User: The target is a cytosolic protein from Granulibacter bethesdensis: MMAGGHRSLATDLALIIRLESSTGEERVTIGRLQLLRLLALAGLDRTEAFSALTSARTRTVHISKERLHPVLLMARRRIETCQNEQAEKDQTE

The starting binder is a nanobody: QLQLVESGGGLVQAGGSMRLSCAASRNITHYMMGWHRQAPGKQRELVAKIFFIFTSYADSVKGRFTISRDNTKNTVYLQMNSLKVEDTAVYYCAADVDGSRWEYWGQGTQVTVSS

Where does it sit?

Advisor: On a mostly helical site. Its CDR2 covers a hydrophobic patch that includes target L44, L53, P70 and M74, while CDR1 and CDR3 reach the helix carrying target R77 and R78. Numbering is sequential along each chain, not an antibody scheme. Every structure and outcome here reflects a computed view of the interface, not an experiment.

User: Binder H30 rests on target L73 and makes a backbone hydrogen bond to R77, while binder F52 lies against target P70. Tell me if H30D/F52H compromises binding.

Advisor: It doesn't; predicted binding strengthens, and this mutant becomes the parent sequence. Both new residues keep those contacts. Elsewhere, binder M32 meets target M74, the CDR3 contacts rearrange, and binder K62 loses its salt bridge to target E48. Aspartate may suit the nearby arginine, but neither swap can be credited alone.

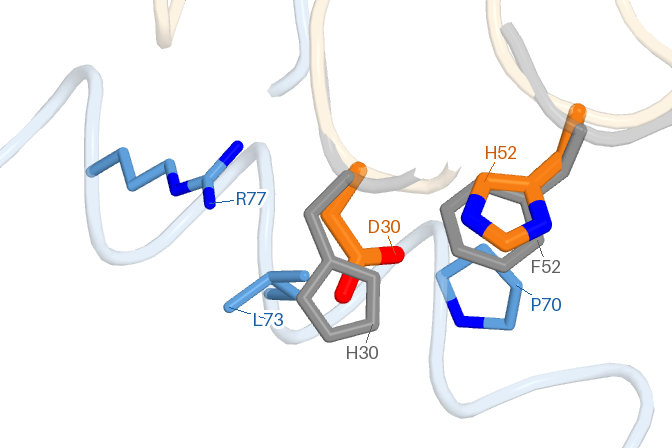
H30D/F52H beside target P70, L73 and R77, with old side chains gray, new ones orange and target residues blue. The close-ups each come from a single predicted structure, whose polar contacts are dashed; a bond that most other predictions lack is treated as absent in the text.

User: Binder F51 presses on target P70 and M74, and the backbone of binder V97 bonds to target R77. Does F51M/V97D help or hurt?

Advisor: It hurts badly in the prediction, which finds no reliable placement for the binder. Losing the aromatic ring may undermine the hydrophobic contact, though the aspartate could also be responsible.

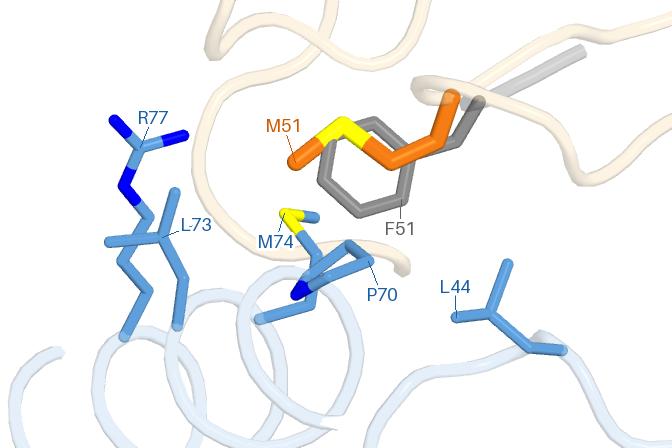
F51M with target L44, P70, L73, M74 and R77.

User: Does V97E alone, at that same backbone contact, compromise recognition of the target?

Advisor: No, predicted recognition is essentially unaffected. The bond to target R77 survives, presumably because it needs no particular side chain. The parent sequence keeps valine.

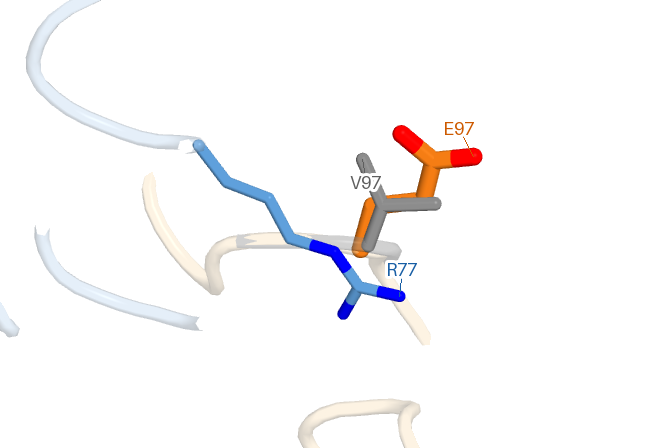
V97E beside target R77.

User: Binder H52 sits against target P70. Is complex formation favoured or disfavoured by H52D?

Advisor: Disfavoured, as modelled. Aspartate still touches P70, but a small charged group is probably a poorer partner for the proline ring than histidine's flat face.

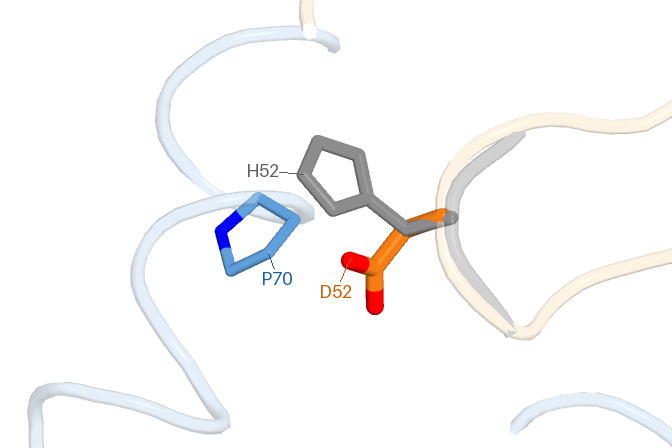
H52D beside target P70.

User: Binder F54 nestles among target L44, A49, A52, L53 and V71, and binder V97 bonds to target R77. After F54L/V97Q, does the binder attach better?

Advisor: No, it is predicted to attach less well. Glutamine keeps the backbone bond and leans on R77, but leucine misses target A52 and V71, and binder I53 also loses A52. Leucine likely underfills the pocket.

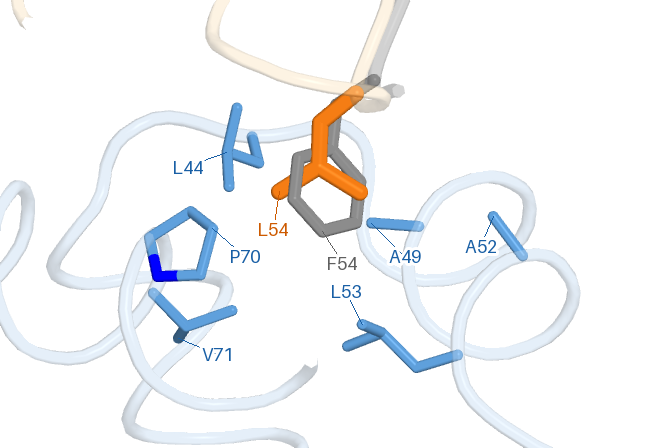
F54L among target L44, A49, A52, L53 and V71.

User: Binder I53 touches target A52, beside the pocket holding binder F54. Tell me if I53E/F54K compromises binding.

Advisor: Yes, predicted binding is severely compromised, and no dependable bound arrangement emerges. Burying charges against a hydrophobic patch is probably too costly, although the two swaps are not separated.

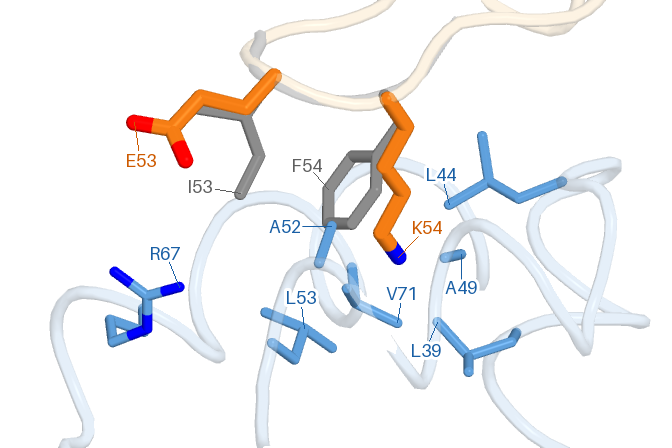
I53E/F54K laid onto the parent sequence's pose, near target L44, A49, A52, L53 and V71.

User: Binder T55 only grazes target E48, and binder V97 holds target R77 through its backbone. Does T55A/V97Y help or hurt?

Advisor: Neither, by the prediction, so the parent sequence stays. Alanine remains at the fringe of E48, and tyrosine keeps the bond while lying against R77. That added contact brings no evident benefit.

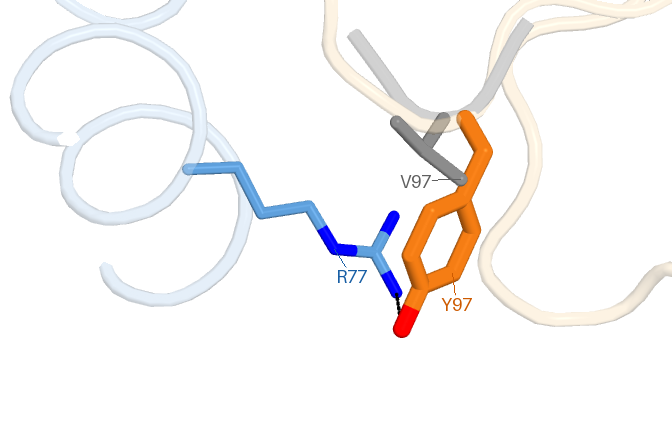
V97Y beside target R77.

User: Binder M32 contacts target M74, and binder H52 contacts target P70. Does M32P/H52N compromise recognition?

Advisor: Yes, modelled recognition suffers greatly. Both contacts persist and some appear nearby, but binder D98 lets go of target R78 and changes its bonding to T81. Proline may distort the backbone, and asparagine lacks histidine's ring; either could contribute.

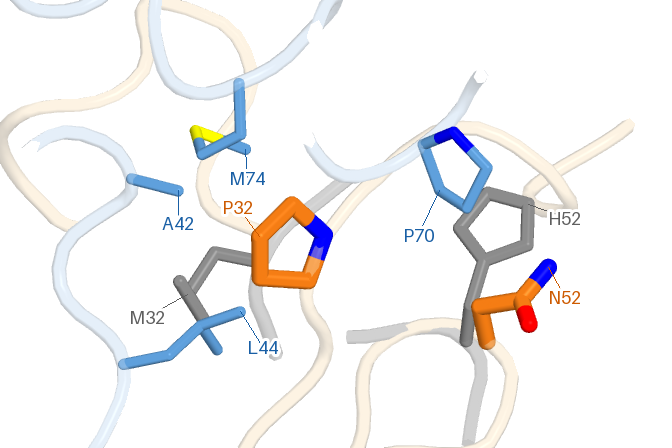
M32P/H52N with target A42, L44, P70 and M74.

User: Binder D30 touches target L73 and bonds through its backbone to R77. Does the binder attach better after D30N?

Advisor: No, it is expected to attach about as before, and D30 stays. Asparagine makes the same contacts, suggesting that a negative charge is not essential here.

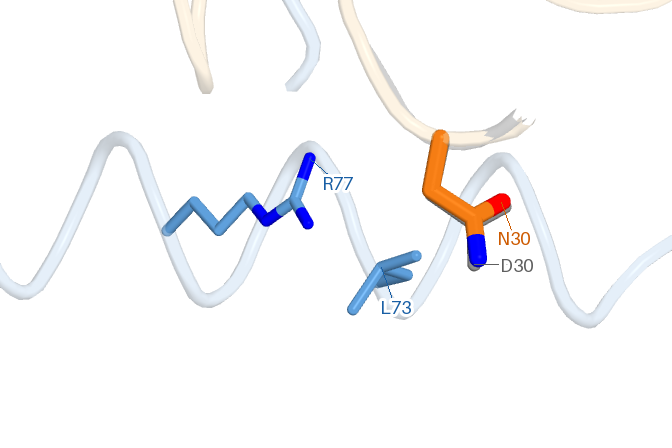
D30N beside target L73 and R77.

User: With binder H52 on target P70 and binder V97 bonded to target R77, is complex formation favoured or disfavoured by H52I/V97Q?

Advisor: Disfavoured in the prediction. Both contacts remain, but binder D30 slips off target L73. Since binder position 97 tolerates glutamate, the branched isoleucine is the likelier cause, though it is not tested alone.

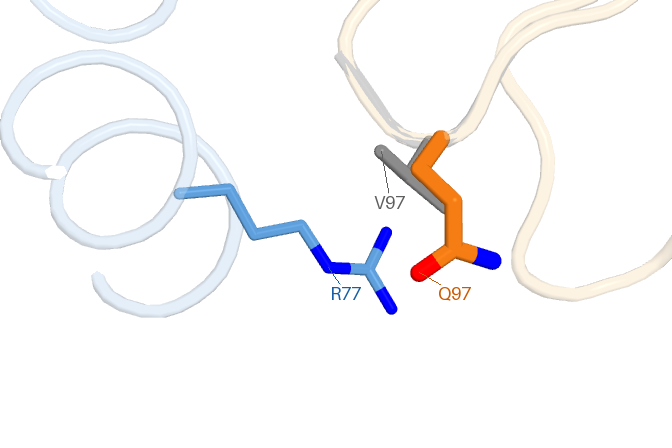
V97Q beside target R77.

User: Binder G99 just brushes target R78. Tell me if G99Y compromises binding.

Advisor: Yes, computed binding drops sharply. Tyrosine lies against target G43 and R78 and hydrogen-bonds to the G43 backbone, but binder D98 stops packing against R78. The loop may need glycine's flexibility or small size more than those new contacts.

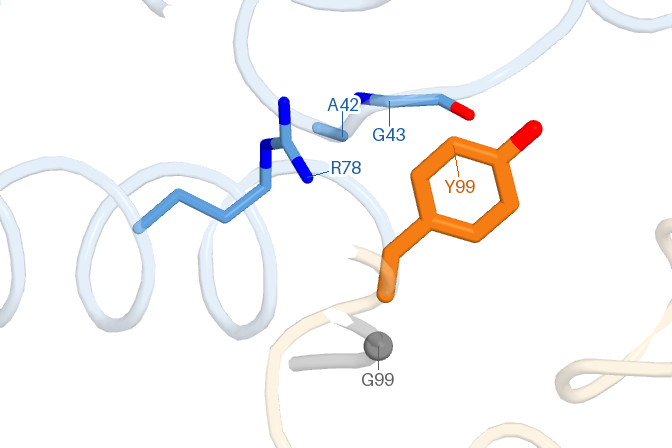
G99Y with target A42, G43 and R78.

User: Binder D96 has no lasting contact with the target. Does D96S help or hurt?

Advisor: It helps predicted binding and joins the parent sequence. Serine has no lasting contact either, and binder M32 loses target M74, so the contacts don't explain the gain. An effect on the shape of CDR3 is possible.

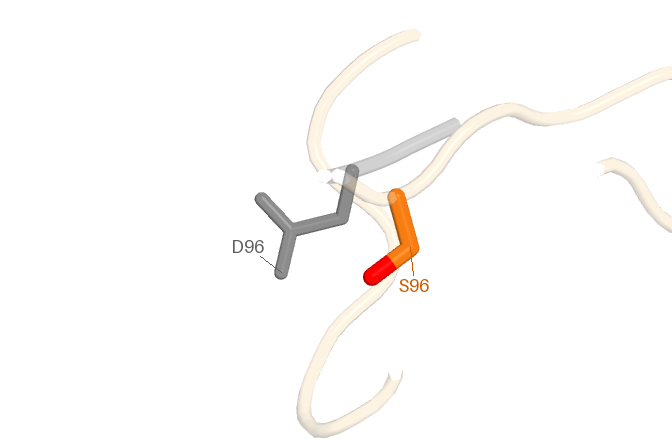
D96S, with no target residue close enough to draw.

User: Binder F54 still fills the pocket between target L44, A49, A52, L53 and V71. Does F54L by itself compromise recognition?

Advisor: Yes, predicted recognition is heavily compromised. Leucine retains only L44 and L53, and binder I53 loses target A52. Contacts gained by binder M32 and F51 don't compensate. With the swap isolated, the pocket appears to need phenylalanine's bulk and reach.

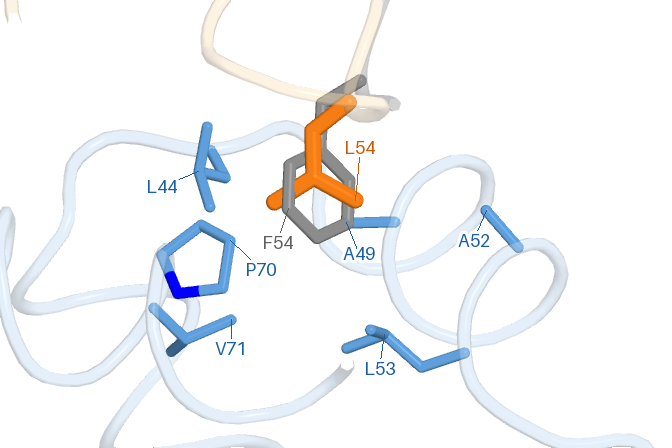
F54L among target L44, A49, A52, L53 and V71.

User: Binder S100 hardly reaches target R78. After S100Y, does the binder attach better?

Advisor: Yes, it is predicted to attach better, and the swap is carried forward. Tyrosine settles against target L41, G43 and R78 and hydrogen-bonds to the A40 backbone. Binder K49 also bonds to the target G43 backbone, binder F51 reaches target L44, and binder D98 trades its backbone bond with target R78 for a salt bridge. The ring probably fills space that serine leaves empty.

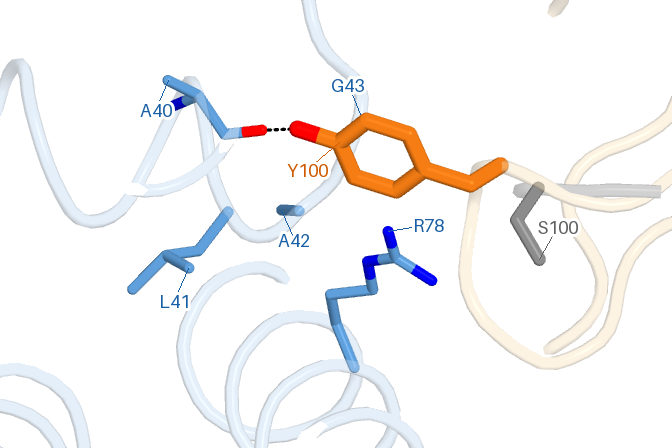
S100Y with target A40, L41, A42, G43 and R78.

User: Binder V97 now rests on target R77 as well as bonding to it. Is complex formation favoured or disfavoured by V97L?

Advisor: Neither; modelled formation is about the same, and valine stays. Leucine makes both contacts too, consistent with a position that works mainly through its backbone.

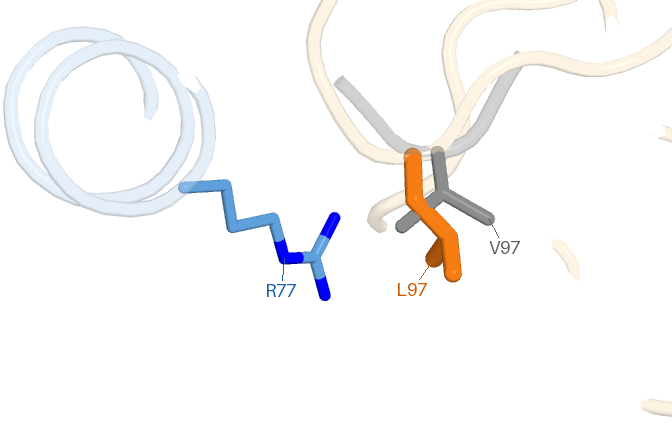
V97L beside target R77.

User: Binder H52 meets target P70, while binder Y100 engages target A40, L41, G43 and R78. Tell me if H52L/Y100W compromises binding.

Advisor: Yes, binding is predicted to weaken. Leucine still meets P70. Tryptophan keeps G43 and R78, but bonds to the backbone of L41 instead of A40 and no longer packs against L41. Losing either tyrosine's hydroxyl or histidine's ring could account for it.

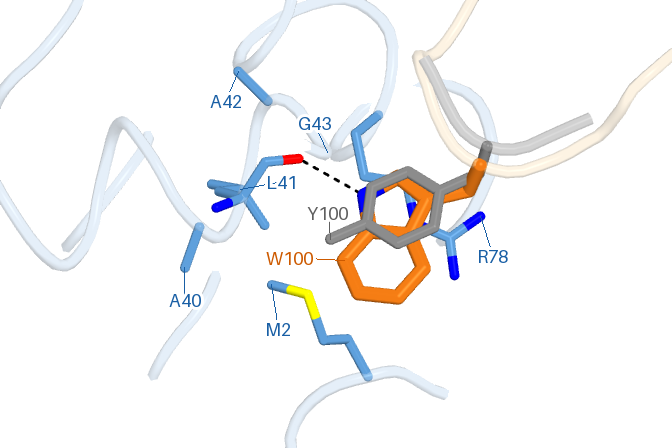
Y100W with target A40, L41, A42, G43 and R78.

User: Starting from those same tyrosine contacts, does Y100D help or hurt?

Advisor: It hurts, as computed. Aspartate forms a salt bridge with target R78 but gives up A40, L41 and G43. Binder K49 and F51 also lose target G43 and L44, respectively. A charge pair apparently cannot replace the ring's packing and hydrogen bond.

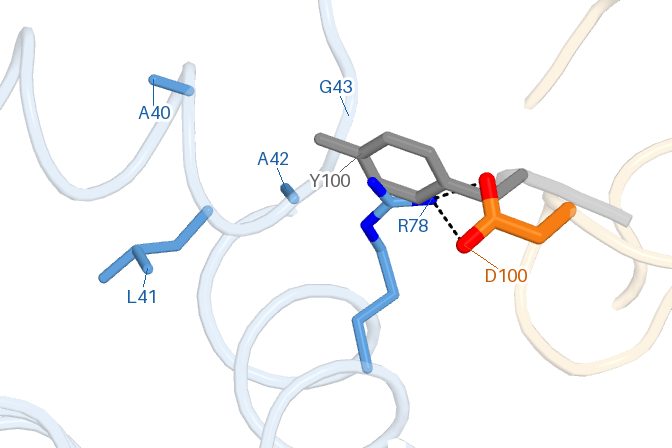
Y100D with target A40, L41, A42, G43 and R78.

User: Binder D98 lies against target R77 and R78, forming a salt bridge with the latter, and binder Y100 spans from target R78 to A40. Does D98Y/Y100D compromise recognition?

Advisor: Yes, predicted recognition is far poorer. Binder Y98 touches target R77 and T81 and makes a backbone bond to R78, while binder D100 scarcely reaches R78. Neither forms a salt bridge with it, which may explain why this mutant fares worse than Y100D alone.

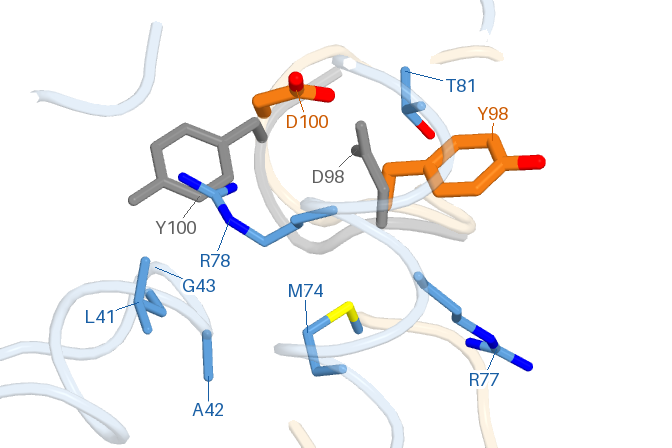
D98Y/Y100D with target L41, G43, R77, R78 and T81.

User: Which sequence ranks highest overall?

Advisor: The mutant H30D/F52H/D96S/S100Y, which has a confidently modelled interface and is predicted to bind far better than the start: QLQLVESGGGLVQAGGSMRLSCAASRNITDYMMGWHRQAPGKQRELVAKIFHIFTSYADSVKGRFTISRDNTKNTVYLQMNSLKVEDTAVYYCAASVDGYRWEYWGQGTQVTVSS

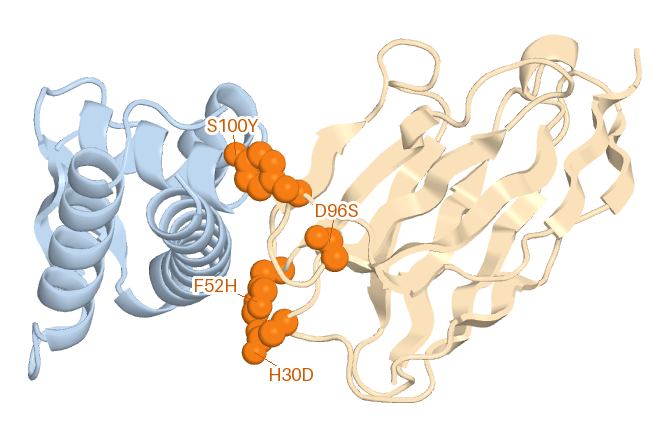
The whole final complex, with the target pale blue, the binder pale orange and side chains that differ from the start as orange spheres.

User: What does this target want from a binder?

Advisor: The predictions favour aromatic side chains on its hydrophobic patch. The clearest case is binder F54, in the pocket around target L44, L53 and V71. Binder F51 and I53 add nonpolar contacts, though neither is tested alone. Against target P70, binder H52 is preferred: every mutant replacing it ranks lower, but only aspartate is isolated.

In CDR3, they favour binder Y100 reaching the target A40 backbone, serine over aspartate at 96, glycine at 99, and probably an acidic residue at 98 to pair with target R78. Binder positions 30 and 97 hold target R77 through their backbones and accept some variety. Binder K62 and R101 form modelled salt bridges with target E48 and E85, whose importance is untested.

The predictions argue against shrinking binder F54, putting a bulky residue at 99, or trading Y100 for an acid. Paired swaps also caution against charges at binder 53 and 54 and proline at 32. Extra contacts alone do not guarantee better predicted binding.